The site on this DUF1971 domain-containing protein from Acetobacteraceae poses a mixed chemical problem. Aromatic and aliphatic side chains lie among basic residues and exposed loop backbone, so a binder must cover nonpolar surface while leaving the neighbouring polar groups with partners. All structures here are modelled, and whether a swap strengthens, weakens or maintains binding is computed rather than measured.

Target sequence: MKPYRITSEFNEITLPAGLRQRHATKAGVWAVIRILEGTATLVYVDTGEVRHLTPCEPGLIKPEQTHYLKLSGLVRLKLEFYDSDPVHSL

Starting minibinder, 73 residues: GLNFPMSPELRRKVEEIVREALREIRRNRGDRAARQKILDEAFHDLYELSAEGLGTQVVDAVYALLKAEVAAQ

Folding the sequences together gives this model.
């Protein structure tokens, strides 16, 4: 499975503000947050689960899953979008 | 308004996202869940366009405009 879209790289300054606010992915869309450098914290609002993302530990977001990112320092990241479940391709 | 440089094609895409979102927000007055879903979808469409060169300043400004429209309802 390949992503249908990959964003430009974002850093702690250029990350769209909405990604630091509670929001949900579209119906039928999975997102994968890939850390290229540094770390980020992914919070899933529905479960309260917190994931610490690193270059070796990407973040998976399911369709309509409410979440947000927390940043504490320098980071480079990008997002990949899929129209089917990418878990078998990670 | 917001006067950011972008290609005519990218501008058309952003304008269509905004036009459709505003139409749907207005159709769904009184339905908070539906309007939140419209906002989420519009935000997603906007930041996906970063792959086509849409800058973060534009994404943030346009999304703030849509949130303000929902708040005015």
């Amino acid at each position: 499975m390949k992503p249908y879209r990959i964003t430009s790289e974002f850093n702690e300054i250029t990350l769209p503000a909405g990604l630091r606010q509670r929001h949900a992915t579209k119906a039928g869309v999975w997102a994968v947050i890939r850390i290229l450098e540094g770390t980020a914290t992914l919070v899933y609002v529905d479960t309260g689960e917190v994931r610490h993302l690193t270059p070796c530990e990407p973040g998976l977001i399911k369709p309509e899953q409410t979440h947000y990112l927390k940043l504490s320092g320098l980071v480079r990241l990008k997002l990949e979008f899929y129209d089917s479940d990418p878990v078998h391709s990670l | 308004g917001l006067n950011f440089p972008m290609s005519p094609e990218l501008r058309r895409k952003v304008e269509e996202i905004v036009r459709e979102a505003l139409r749907e927000i207005r159709r769904n007055r009184g339905d908070r869940a539906a309007r939140q879903k419209i906002l989420d979808e519009a935000f997603h469409d906007l930041y996906e366009l970063s792959a086509e060169g849409l800058g973060t300043q534009v994404v943030d400004a346009v999304y703030a405009l849509l949130k303000a429209e929902v708040a005015a309802q």

The binder meets the target with its second helix and, from T56 onward, its third. Every binder position discussed lies between 36 and 67; residues numbered outside that range are the target's. Each variant is made from, and compared with, the best design so far, called the incumbent.

## D40S and D45G

Swapping two helix 2 aspartates, D40S and D45G, is predicted to be very damaging. In the incumbent, D40 rests against target H23 and A24 and hydrogen-bonds to the A24 backbone, while D45 forms a salt bridge with K26. The variant has no reliable pose. Lost charge may be responsible, as may the flexibility glycine brings to a helix.

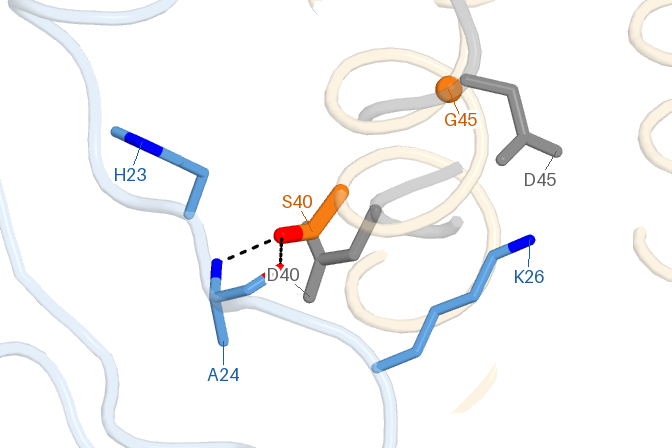
D40S and D45G near target H23, A24 and K26, with old side chains gray, new ones orange and target residues blue. In every panel, a dashed line is a polar contact in that particular model; the discussion ignores those that don't recur across predictions.

## L49R and S50K

With L49R and S50K, predicted affinity decreases sharply. L49 only grazes target R5, whereas S50 sits against F10 and makes a backbone hydrogen bond with S8. The new contacts are uncertain, but lysine may crowd this loop, and added positive charge may repel R5.

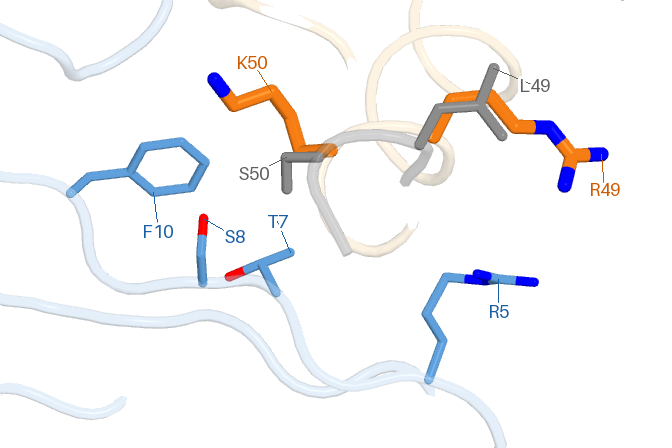
L49R and S50K near target R5, S8 and F10.

## H44L and Y47Q

The H44L, Y47Q variant is predicted to bind far more weakly. H44 hydrogen-bonds to target Y4 and touches K26 and F81, while Y47 covers a largely nonpolar patch of T7, L19, L79 and F81. Leucine cannot supply that bond and glutamine is a poor match for the patch, which could explain why no convincing complex emerges.

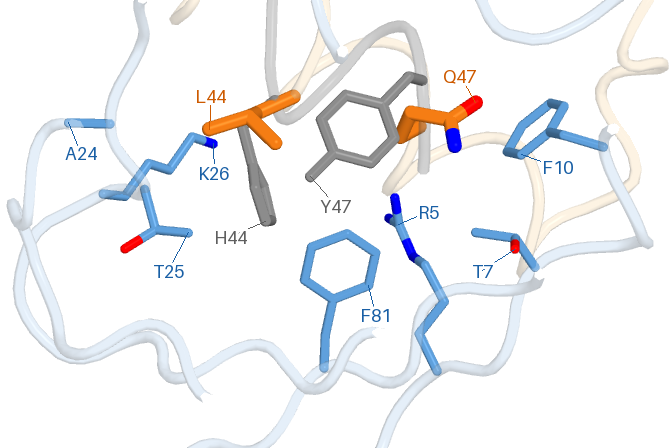
H44L and Y47Q near target T7, K26 and F81.

## F43N and S50T

Together, F43N and S50T are predicted to be very harmful. The F43 ring lies against target P16, G18, L19 and H23. The variant cannot be placed reliably, but small, polar asparagine would probably cover this surface poorly, and threonine adds a branch beside F10.

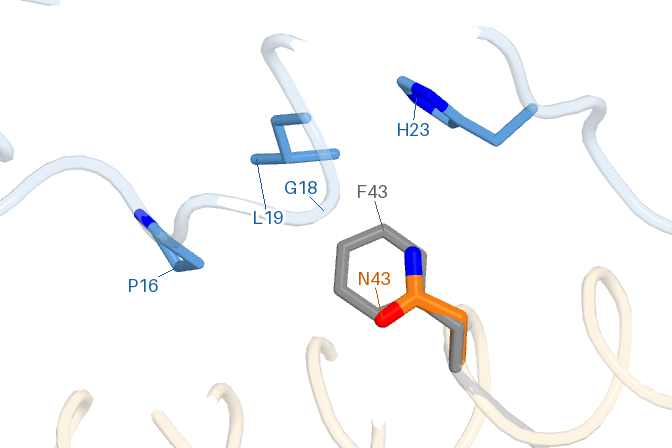
F43N near target P16, G18, L19 and H23.

## F43Y and H44M

A large decrease in predicted affinity follows F43Y and H44M. Tyrosine keeps the ring but brings a hydroxyl toward the surface around target P16 and L19, while methionine lacks histidine's polar link to Y4. Either could account for the absence of a settled pose.

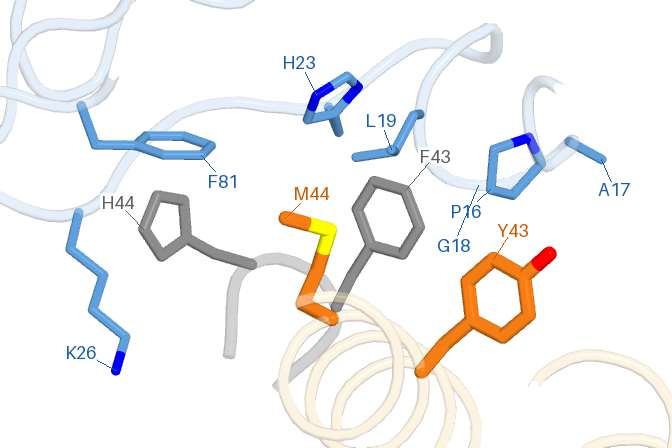
F43Y and H44M near target P16, L19, K26 and F81.

## H44L and Y47H

Pairing H44L with Y47H is predicted to be severely damaging. Histidine offers target L19, L79 and F81 a smaller, more polar ring, and leucine again forfeits the bond to Y4. The model gives no dependable contacts, and the two effects cannot be separated.

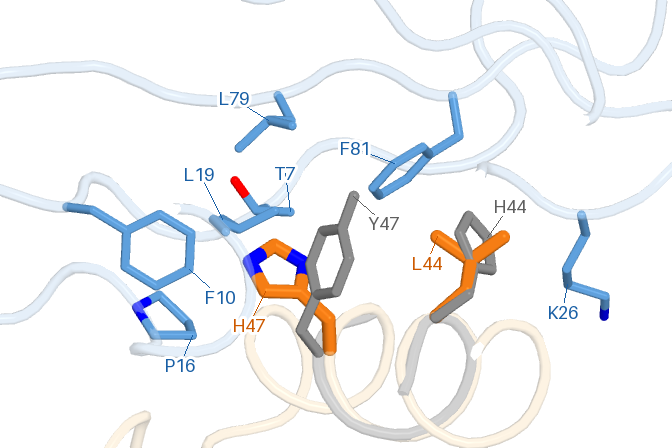
H44L and Y47H, laid onto the incumbent's pose, near target L19, K26 and F81.

## D40P and Y47T

The variant carrying D40P and Y47T is predicted to bind much more weakly. Its placement is unresolved. Proline probably distorts helix 2 where D40 meets the target A24 backbone, and threonine may be too short to span the patch beneath Y47.

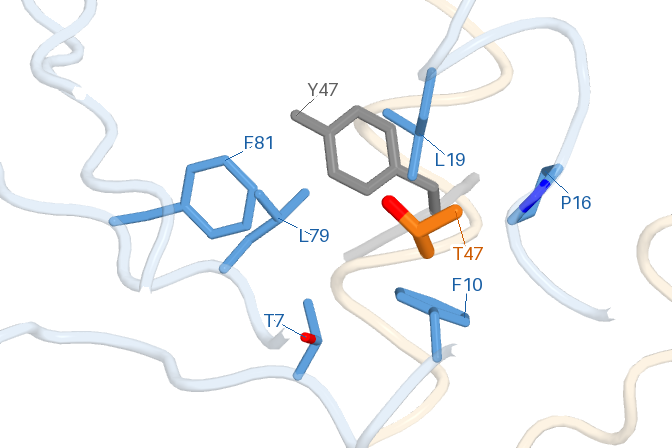
Y47T near target T7, L19, L79 and F81.

## I38V and E41D

I38V and E41D are predicted to be advantageous, and this variant replaces the starting design as incumbent. Each swap shortens a helix 2 side chain while preserving its character. Position 38 has no persistent target contact in either form, and D41 lies against target K26 as E41 does, so the contacts do not explain the gain.

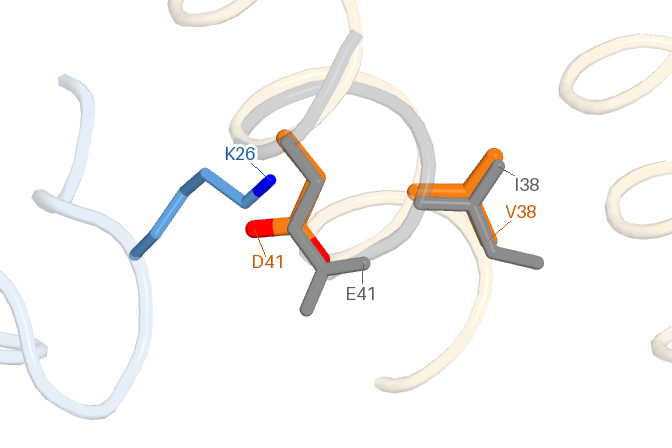
I38V and E41D, with target K26.

## Q36E and D45G

Predicted affinity decreases greatly with Q36E and D45G. Q36 has no lasting contact here, whereas D45 pairs with target K26. Both variants containing D45G lack a credible pose, which casts suspicion on that swap, although it is never tested alone.

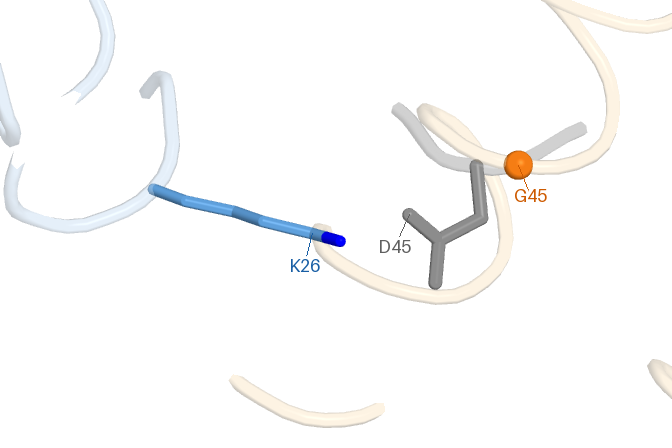
D45G near target K26.

## Q57P and V59I

In helix 3, Q57P and V59I are predicted to be helpful, and both pass into the incumbent. V59 only brushes target P16, while the larger isoleucine settles against it; position 57 stays out of steady contact. Elsewhere, binder Y63 gains contact with Q21, while packing of D40 against A24 and of T56 against P16 is lost. Better nonpolar coverage of P16 is a plausible cause, though proline could also adjust the start of the helix.

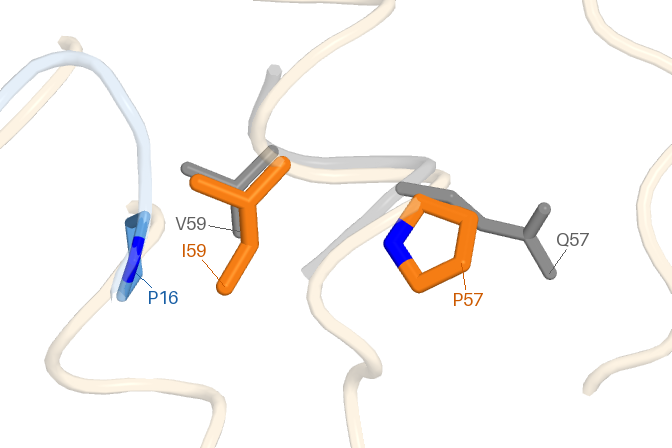
Q57P and V59I, with target P16.

## F43H and E48D

Combining F43H with E48D is predicted to be highly damaging. E48 hydrogen-bonds to target Y4, makes a backbone hydrogen bond with R5, and lies along both residues and F81. No trustworthy pose remains. Aspartate may fall short despite keeping the charge, and histidine may be too polar for the surface F43 covers.

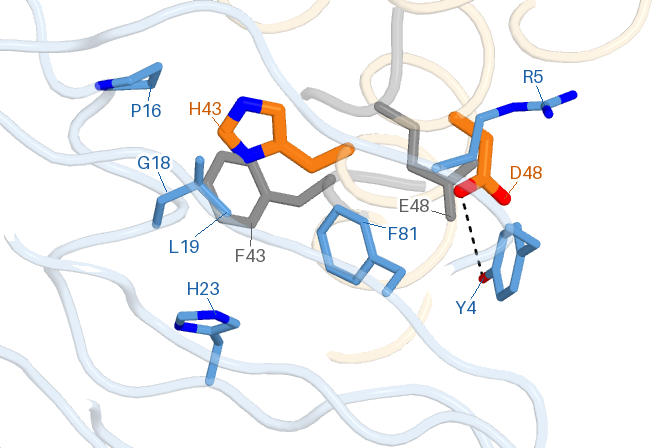
F43H and E48D near target Y4, R5, P16 and L19.

## Y47Q and E48S

With Y47Q and E48S, the binder is predicted to bind far more weakly. The original residues both touch target F81 and together reach from L19 to Y4. Losing the ring and the long acidic side chain probably uncovers much of this surface, though the variant's own contacts are undetermined.

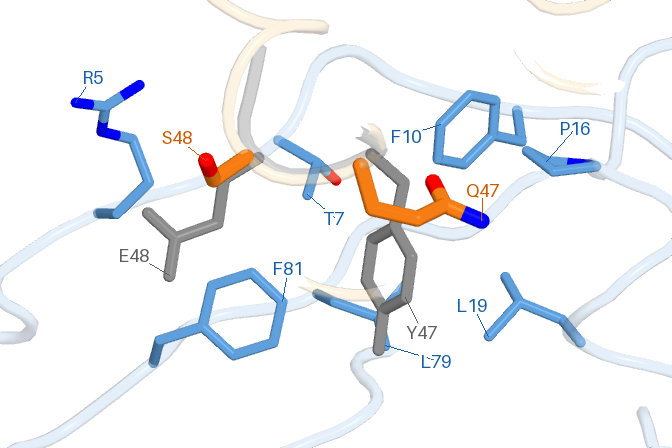
Y47Q and E48S, laid onto the incumbent's pose, near target R5, L19 and F81.

## D40T and Y47H

D40T with Y47H is predicted to be strongly harmful, and yields no well-defined complex. Threonine may not reproduce the aspartate's bond to the target A24 backbone. Histidine again puts polarity at the nonpolar patch, consistent with a need for hydrophobic bulk at binder position 47.

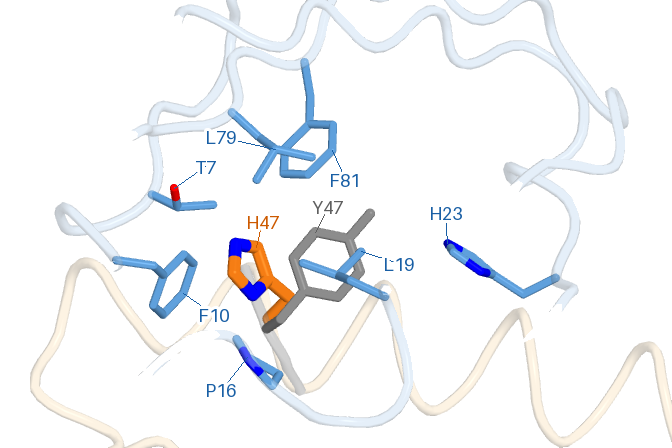
Y47H, laid onto the incumbent's pose, near target L19, L79 and F81.

## Q36R and H44Q

The Q36R, H44Q variant is predicted to bind more tightly and becomes the incumbent. Q36 scarcely reaches target R22, but the longer arginine hydrogen-bonds to its backbone. Q44 keeps histidine's bond to Y4 and its contact with K26 and F81, and adds a bond to the K26 backbone. Binder Y63 also gains a hydrogen bond to Q21.

Unlike leucine or methionine, glutamine can both donate and accept hydrogen bonds, which may be why it suits position 44. The gain nevertheless belongs to the pair, since neither swap is isolated.

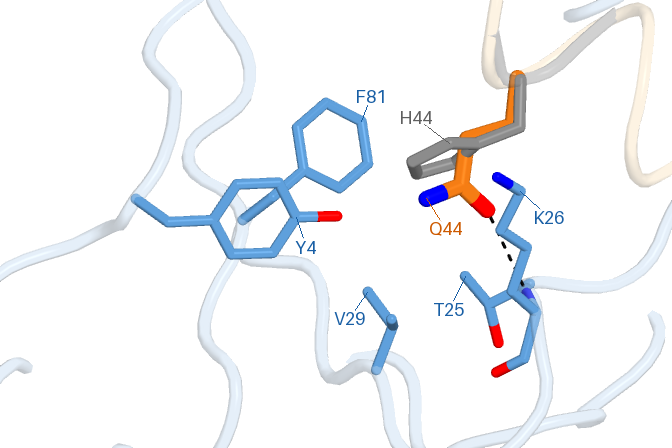
H44Q near target Y4, K26 and F81.

## Y47I and I59M

Y47I and I59M are predicted to be tolerated, with binding essentially unchanged, so the incumbent stays. I47 retains target L19 and F81, gives up T7 and L79, and picks up F10. M59 keeps P16 and also reaches F10. Given the variants with glutamine, histidine or threonine at 47, this suggests that hydrophobicity matters more there than aromaticity, although methionine may be compensating for the lost ring.

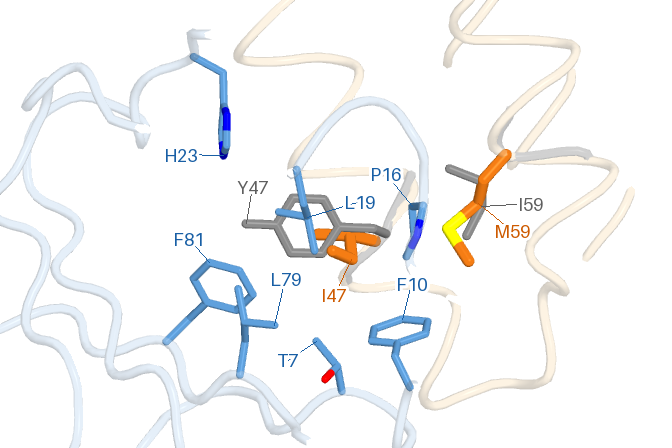
Y47I and I59M near target F10, P16, L19 and F81.

## S50I and D60Y

S50I and D60Y bring a steep decrease in predicted affinity. In the incumbent, S50 hydrogen-bonds to both the side chain and backbone of target S8, and D60 bonds to the A17 backbone. The variant finds no stable placement, perhaps because bulkier side chains disrupt these close polar contacts.

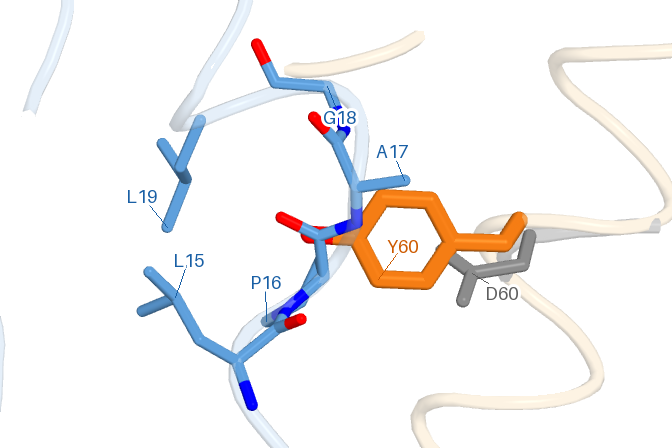
D60Y, laid onto the incumbent's pose, near target P16, A17 and G18.

## What the target asks of a binder

The best design carries Q36R, I38V, E41D, H44Q, Q57P and V59I. It is predicted to bind far more tightly than the start, through a confidently modelled interface.

Final sequence: GLNFPMSPELRRKVEEIVREALREIRRNRGDRAARRKVLDDAFQDLYELSAEGLGTPVIDAVYALLKAEVAAQ

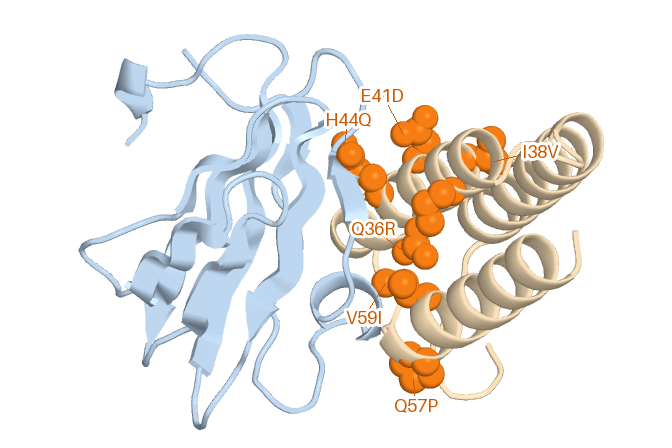
The final complex, with the target pale blue, the binder pale orange and side chains that differ from the start as orange spheres.

Because the swaps come in pairs, preferences at single positions remain inferences. The predictions favor a hydrophobic centre on the binder: phenylalanine at 43 against target P16 and L19, tyrosine at 47 over L19 and F81, and isoleucine at 59 against P16. Isoleucine at 47 with methionine at 59 is a comparable alternative.

Around that centre, they favor polar side chains that reach the target's backbone: R36 to R22, D40 to A24, Q44 to K26, a small S50 to S8, and D60 to A17. Q44 and E48 also engage target Y4, while acidic D45 and E48 complement K26 and R5. The predictions disfavor combinations that make 43 or 47 more polar, remove hydrogen bonding at 44, shorten 48, enlarge 50 or 60, or put glycine or proline into the contacting stretch of helix 2.